The target is an NTF2 fold immunity protein domain-containing protein from Streptococcus: MKINHFLNFSLDISETKERYLTEKNEEIIEELCQVLVEHSKIESDIFLKHQEINTYKKENNLPTHQTIPGEMELFDEFKEKLTPLAQKHLTDNCYKRGFSASFGSPGTYDFVLEPCRVKFIMKSKAKMFLEFSYGNDFWYHKQFIVKLTESDWKIDKISYRYGSNDDSLHVSRF

The starting design is a 66-residue minibinder: MKKKRYYVVAYLQDDDGQLTVAYYIMDFPEDDNEDEMLEQIKKELKKTRSSPDVMSFVSEFFEDVN

In silico complex, binder last:
């Protein structure tokens, strides 16, 4: 029920067993979407601070690629702000793959703020698969394997692919 | 192996022609040439931003990594 109020996206449940189409699982999907929204907000904040540094460089005739005091600290701040989110929502396996490797515009998960398609597949009680499809003709696909741990459902693996017929998956970082 | 740390500004163009910019701190083996660095940058961008292509990058070396 709450899923239909999510961020203006459609949910494809055609490959999920009916027993897993529950309100609790809808809440878990909603929570995942909020994790991505939070990541998007954090990345956007860091990018905007970096744009202030770029403005300073332009005003002082410095090349874009020349580092100045404050720039490196933004990478530390990005990691610091993302760390609690990653600790709470990623399994150890996913956490080890890394996060906060870069920031930019558009943000890594900005797609969750725009119309997208979400495929939900759940065939066992402890694992769900979510694929977000976005961009022109829904060409980009970001996939999440979410697993039940002792305490919570956590993201265990993030992957991507392109195109309508490309089955190749590439592992990505949070 | 000895590495050098770079600040990397990567420019990417998506299928719609919109320019994306991403900022990285990356460590490269000290004897990598520019082509080897570009291949590492492309690999990292695929892991982090799911972007199909790198148009160009600009980097500045700023420290040795031991």
């Amino acid at each position: 029920m709450k899923i239909n109020h999510f961020l203006n996206f459609s949910l494809d449940i055609s490959e999920t067993k009916e027993r897993y189409l529950t309100e609790k699982n809808e809440e878990i999907i909603e929570e995942l979407c909020q994790v991505l929204v939070e990541h998007s907000k954090i990345e956007s904040d860091i990018f905007l601070k970096h744009q202030e540094i770029n403005t300073y460089k332009k005003e002082n005739n410095l090349p874009t690629h020349q580092t100045i005091p404050g720039e490196m600290e933004l990478f530390d701040e990005f990691k610091e702000k993302l760390t609690p989110l990653a600790q709470k929502h990623l399994t150890d396996n996913c956490y080890k793959r890394g996060f906060s490797a870069s920031f930019g515009s558009p943000g890594t998960y900005d797609f969750v703020l725009e119309p997208c398609r979400v495929k939900f597949i759940m065939k066992s009680k402890a694992k769900m698969f979510l694929e977000f499809s976005y961009g022109n003709d829904f060409w980009y696909h970001k996939q999440f394997i979410v697993k039940l741990t002792e305490s919570d459902w956590k993201i265990d693996k993030i992957s991507y692919r392109y195109g309508s017929n490309d089955d190749s998956l590439h592992v990505s970082r949070f | 192996m000895k590495k050098k740390r770079y600040y990397v500004v990567a420019y990417l163009q998506d299928d719609d022609g919109q320019l994306t910019v991403a900022y990285y701190i990356m460590d490269f083996p000290e004897d990598d040439n520019e082509d080897e660095m570009l291949e590492q940058i492309k690999k990292e961008l695929k892991k982090t931003r799911s972007s199909p292509d790198v148009m160009s990058f600009v980097s500045e070396f700023f420290e040795d990594v031991n």

The binder's second strand pairs with the target's backbone at Phe103 and Ser105. On one side, target helices present Phe47, His50, Met72 and Phe75; on the other, binder loops reach toward target Tyr140, Lys142 and Tyr160. All structures and outcomes here come from computation, not measurement. Each step mutates the incumbent, the best design so far.

## Step 1: R49A and P52D

Binder loop residue Arg49 forms a salt bridge with target Glu43 and hydrogen bonds to Ser102 and Pro106, while binder Pro52 rests against target Tyr162. If we introduce R49A and P52D, predicted binding loosens. No reliable pose emerges, and neither mutation can be blamed alone.

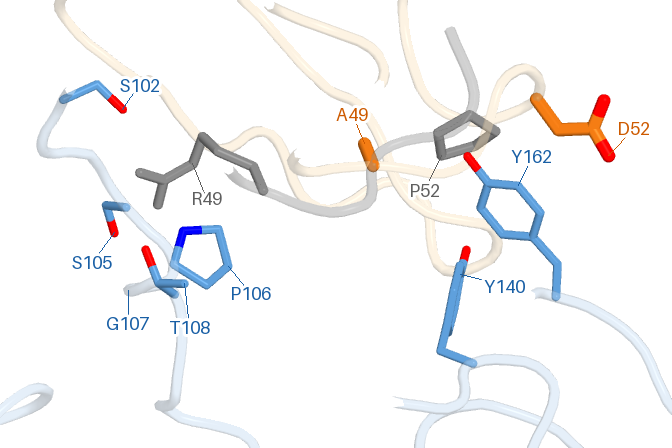
R49A and P52D on the earlier pose near target Ser102, Pro106 and Tyr162, with old side chains gray, new ones orange and target residues blue. Dashes in these pictures mark polar contacts in a single prediction; the text goes by what most predictions agree on, which may be fewer bonds.

## Step 2: D15R

The binder's Asp15, in another loop, hydrogen bonds to target Tyr140. The D15R variant's predicted engagement intensifies, and it becomes the incumbent. Arg15 forms a salt bridge with target Asp137, lies against Trp139 and makes backbone-mediated hydrogen bonds with Asn136 and Tyr140. Removing a negative charge near Asp137 probably helps.

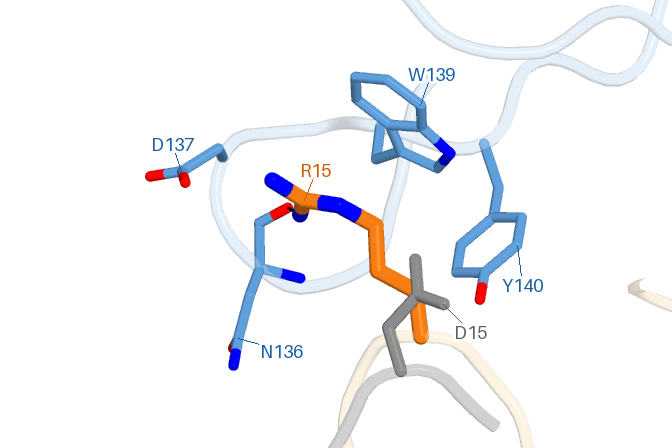
D15R beside target Asn136, Asp137, Trp139 and Tyr140.

## Step 3: K46R and S59N

Lys46, in the binder's helix, bonds through its backbone to target Tyr160, and Ser59, on its third strand, grazes target His65. The variant with K46R and S59N is expected to keep the incumbent's affinity and is set aside. Arg46 retains the bond, which needs no particular side chain, and Asn59 makes no lasting contact.

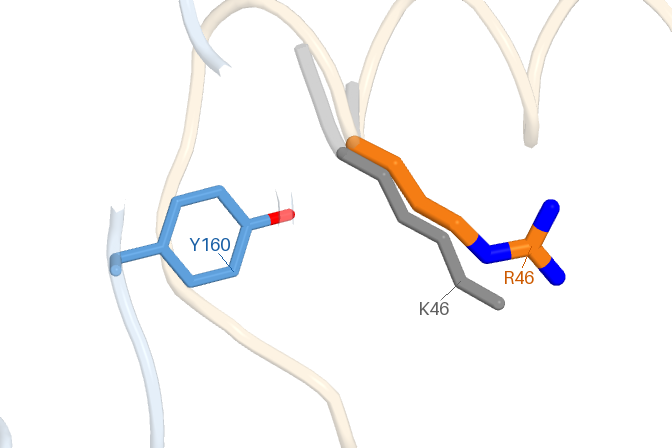
K46R next to target Tyr160.

## Step 4: V21A

On the binder's second strand, Val21 leans on target Phe47 and pairs with the Ser105 backbone. With V21A, we see looser modelled binding. Ala21 only brushes target Gly104 and Ser105. Valine's branched side chain likely both covers the aromatic ring and steadies the strand.

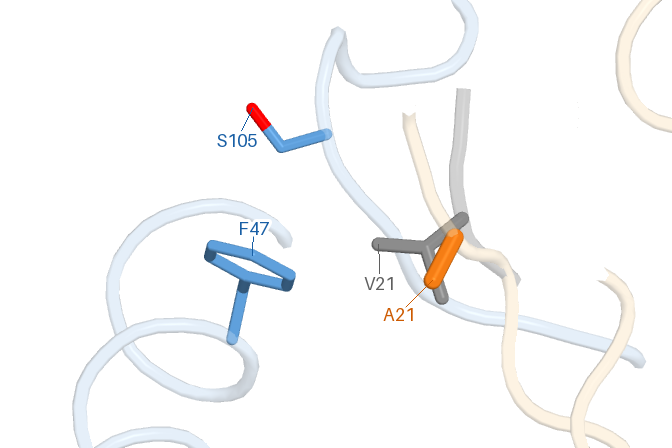
V21A with target Phe47 and Ser105.

## Step 5: Y23Q

Further along that strand, Tyr23 nestles among target Phe47, His50, Phe75 and Phe103 and hydrogen bonds to Asn54. The Y23Q variant's predicted engagement fades sharply. It has no dependable pose, but glutamine presumably cannot replace a ring in this aromatic pocket.

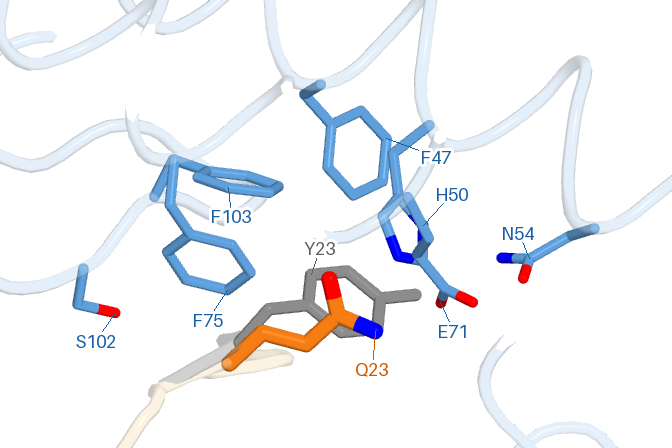
Y23Q on the earlier pose, among target Phe47, His50, Asn54, Phe75 and Phe103.

## Step 6: Y7G

Tyr7, on the binder's first strand, hydrogen bonds to target His50 and Glu71 and presses against His65, Thr67 and Phe75. The Y7G variant is predicted to lose a great deal of affinity. Gly7 holds no stable contact, and binder Val21, Arg49 and Ser50 also lose interactions, suggesting that the tyrosine helps seat the whole binder.

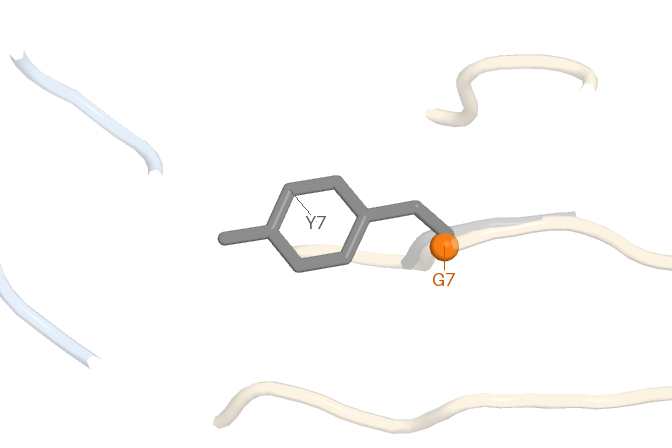
Y7G with the old binder laid onto the new pose and no target residue near enough to draw.

## Step 7: R49N

Binder Arg49 still reaches target Glu43 and the Pro106 backbone. If we introduce R49N, computed binding weakens. Asn49 loses both contacts and merely skims target Tyr160, probably because it is too short to span this site.

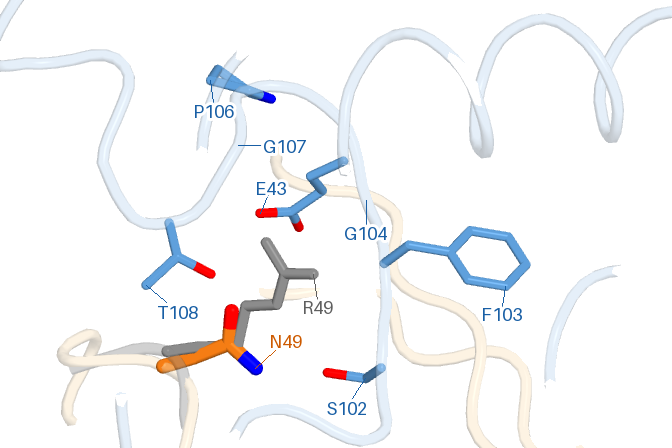
R49N near target Glu43, Ser102 and Pro106.

## Step 8: T20G

Thr20, on the binder's second strand, sits against target Pro106. The T20G variant's modelled engagement strengthens, and the mutation is carried forward. Gly20 hardly meets the target, while binder Val9 gains contact with target Thr64. The contacts do not clearly explain the gain, though less bulk may let the strands settle.

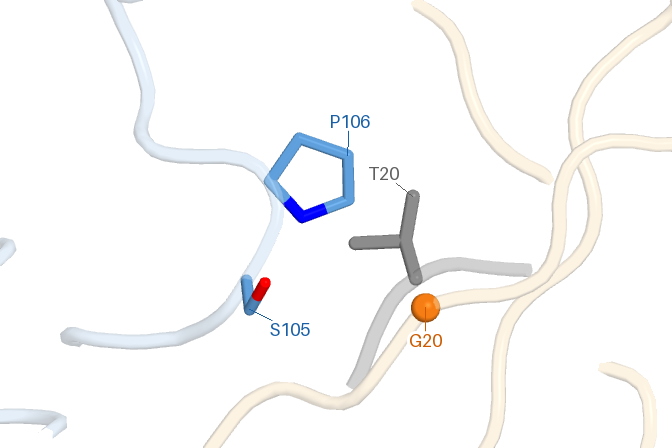
T20G beside target Ser105 and Pro106.

## Step 9: S50P

The binder's loop residue Ser50 hydrogen bonds to target Lys142 and touches Tyr160. The S50P variant is expected to match the incumbent's affinity, so serine stays. Pro50 lies instead against target Pro106, Gly107, Thr108 and Tyr134, perhaps trading one set of contacts for an equivalent one.

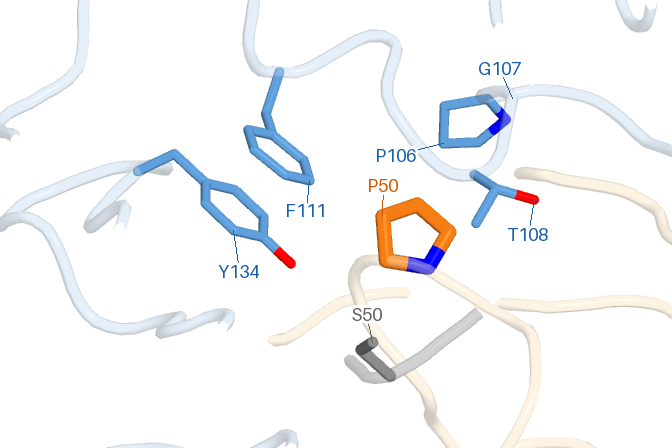
S50P near target Pro106, Thr108 and Tyr134, with the old binder laid onto the new pose.

## Step 10: Y24G and F62L

In the binder's strands, Tyr24 touches target Ser102 and Phe62 touches target Met72. If we introduce Y24G and F62L, predicted binding tightens, and both join the incumbent. The smaller residues make only glancing contact, but binder Lys47 gains a backbone bond to target Ser172, and binder Thr48 meets target Ser100 and Arg173. Trimming may let the helix sit closer, although neither mutation is tested alone.

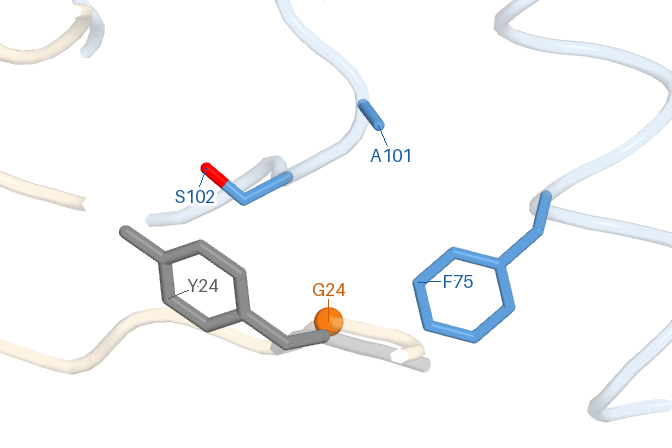
Y24G with target Phe75, Ala101 and Ser102.

## Step 11: Q18E and R49H

Binder Gln18 grazes target Pro106, while binder Arg49 contacts target Glu43, Gly104 and Pro106. With Q18E and R49H, predicted engagement remains steady, and neither is kept. Glu18 has no regular partner; His49 hydrogen bonds to target Ser102 and rests on Phe103. These contacts may offset the lost salt bridge in a way asparagine cannot, though Q18E could also contribute.

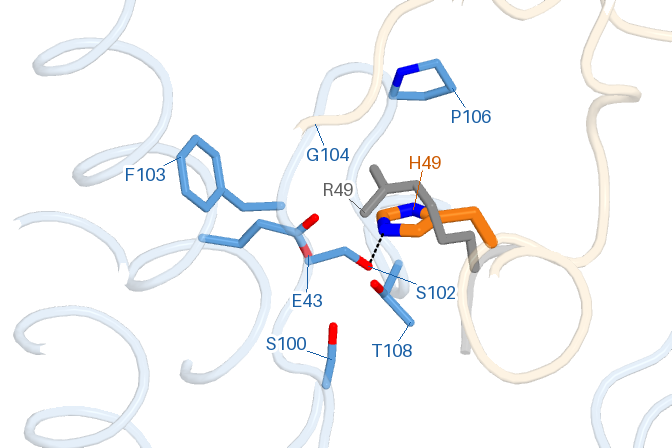
R49H near target Glu43, Ser102 and Phe103.

## Step 12: P52W

In the incumbent, loop residue Pro52 has no persistent target contact. The P52W variant is predicted to gain affinity and takes over. Trp52 lies against target Pro106, and binder Lys46, Lys47 and Arg49 add contacts. A broad aromatic face suits a proline ring, which plausibly explains the gain.

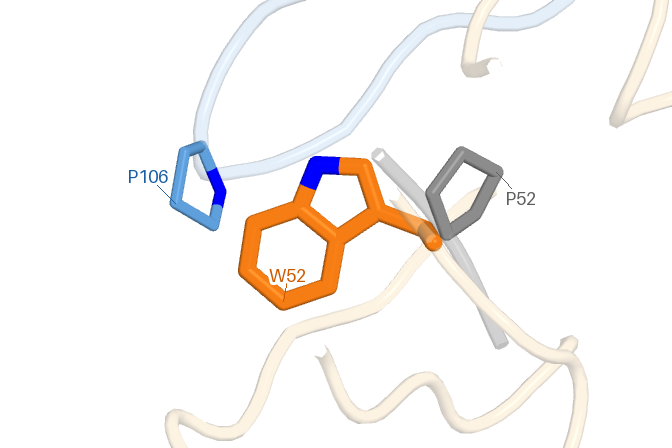
P52W beside target Pro106.

## Step 13: R15K

Binder Arg15 now rests on target Trp139 and Tyr140, with a backbone hydrogen bond to the latter. Introducing R15K leaves computed binding steady and the incumbent in place. Lys15 makes the same contacts, so arginine's particular tip appears dispensable.

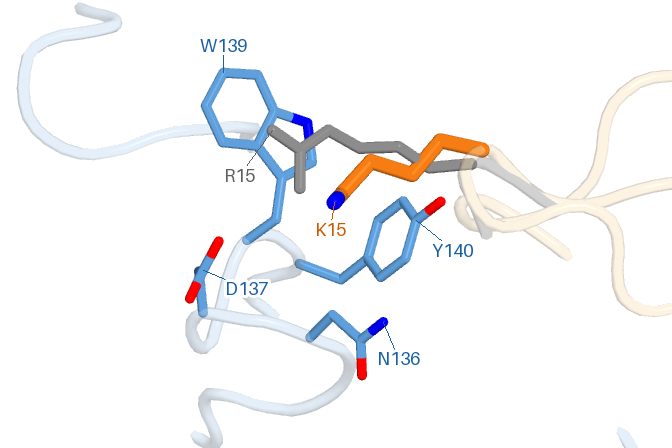
R15K with target Asp137, Trp139 and Tyr140.

## Step 14: S50I

Binder Ser50 contacts target Lys142 and Tyr160, and its backbone now bonds to Tyr162. The S50I variant's predicted engagement falls steeply, and no trustworthy pose is found. Since proline is tolerated in an earlier incumbent without the Lys142 bond, isoleucine's branched bulk is a likelier cause than the missing hydroxyl alone.

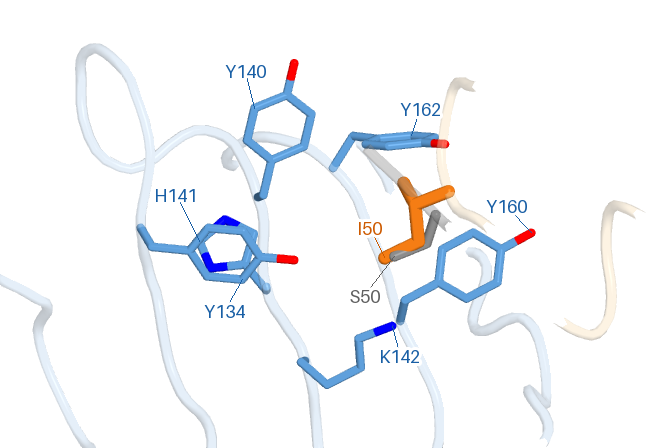
S50I among target Tyr134, Lys142, Tyr160 and Tyr162.

## Step 15: Y7F and R49H

Binder Tyr7 hydrogen bonds to target His50 and Glu71, and binder Arg49 pairs with target Glu43. The variant with Y7F and R49H is expected to lose much of the incumbent's affinity. Its placement is uncertain. The earlier tolerance of His49 casts suspicion on the lost tyrosine hydroxyl, but the background differs and Y7F is never isolated.

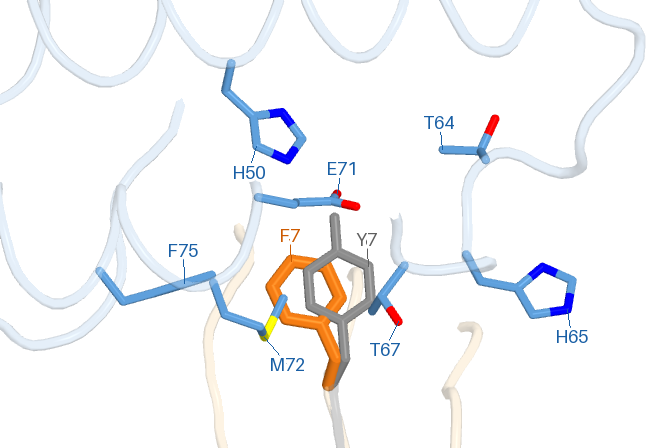
Y7F on the earlier pose, near target His50, Glu71 and Phe75.

## Step 16: R15H

R15H replaces the binder arginine lying against target Trp139 and Tyr140. Modelled binding holds steady, and the incumbent stays. His15 keeps the packing and backbone bond with Tyr140. Histidine is mostly neutral, so a positive charge seems unnecessary here.

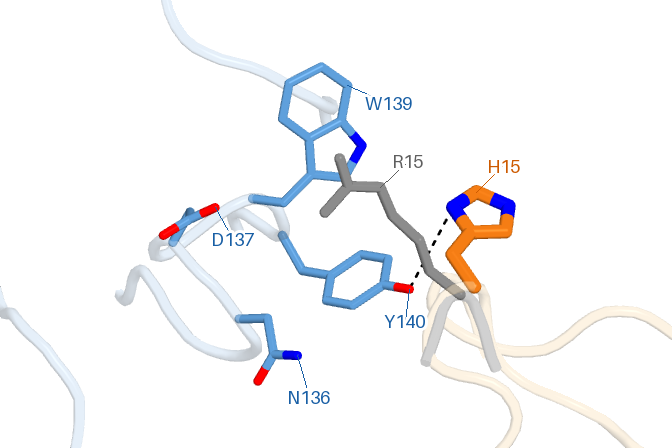
R15H beside target Asp137, Trp139 and Tyr140.

## What the target wants

The best design carries D15R, T20G, Y24G, P52W and F62L, and is predicted to bind far better than the start, with a confidently modelled interface: MKKKRYYVVAYLQDRDGQLGVAYGIMDFPEDDNEDEMLEQIKKELKKTRSSWDVMSFVSEFLEDVN

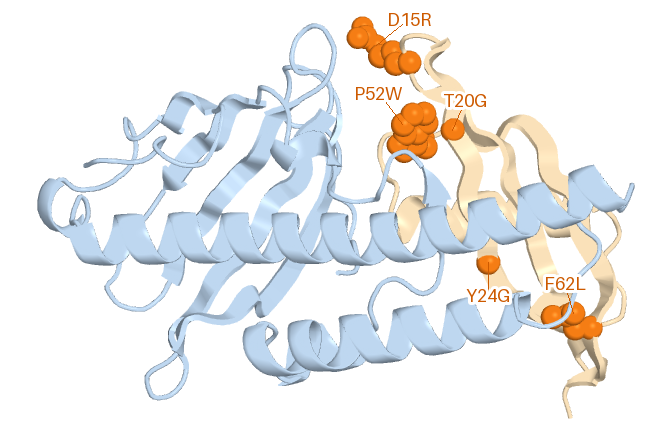
The final complex, with the target pale blue, the binder pale orange and side chains that differ from the start as orange spheres.

The predictions favor a binder anchored by tyrosines at 7 and 23, whose rings cover the target's helical face while their hydroxyls find polar partners. Valine at 21 supports the strand pairing and covers target Phe47. Smaller residues suit other strand positions: glycine at 20 and, as a pair, glycine at 24 with leucine at 62.

In the binder's loops, the predictions favor arginine, lysine or histidine over aspartate at 15, and tryptophan at 52. Position 49 suits arginine, with histidine a possible substitute, and position 50 suits a compact serine or proline. They argue against stripping either anchoring tyrosine, shrinking Val21, or placing asparagine at 49 or isoleucine at 50.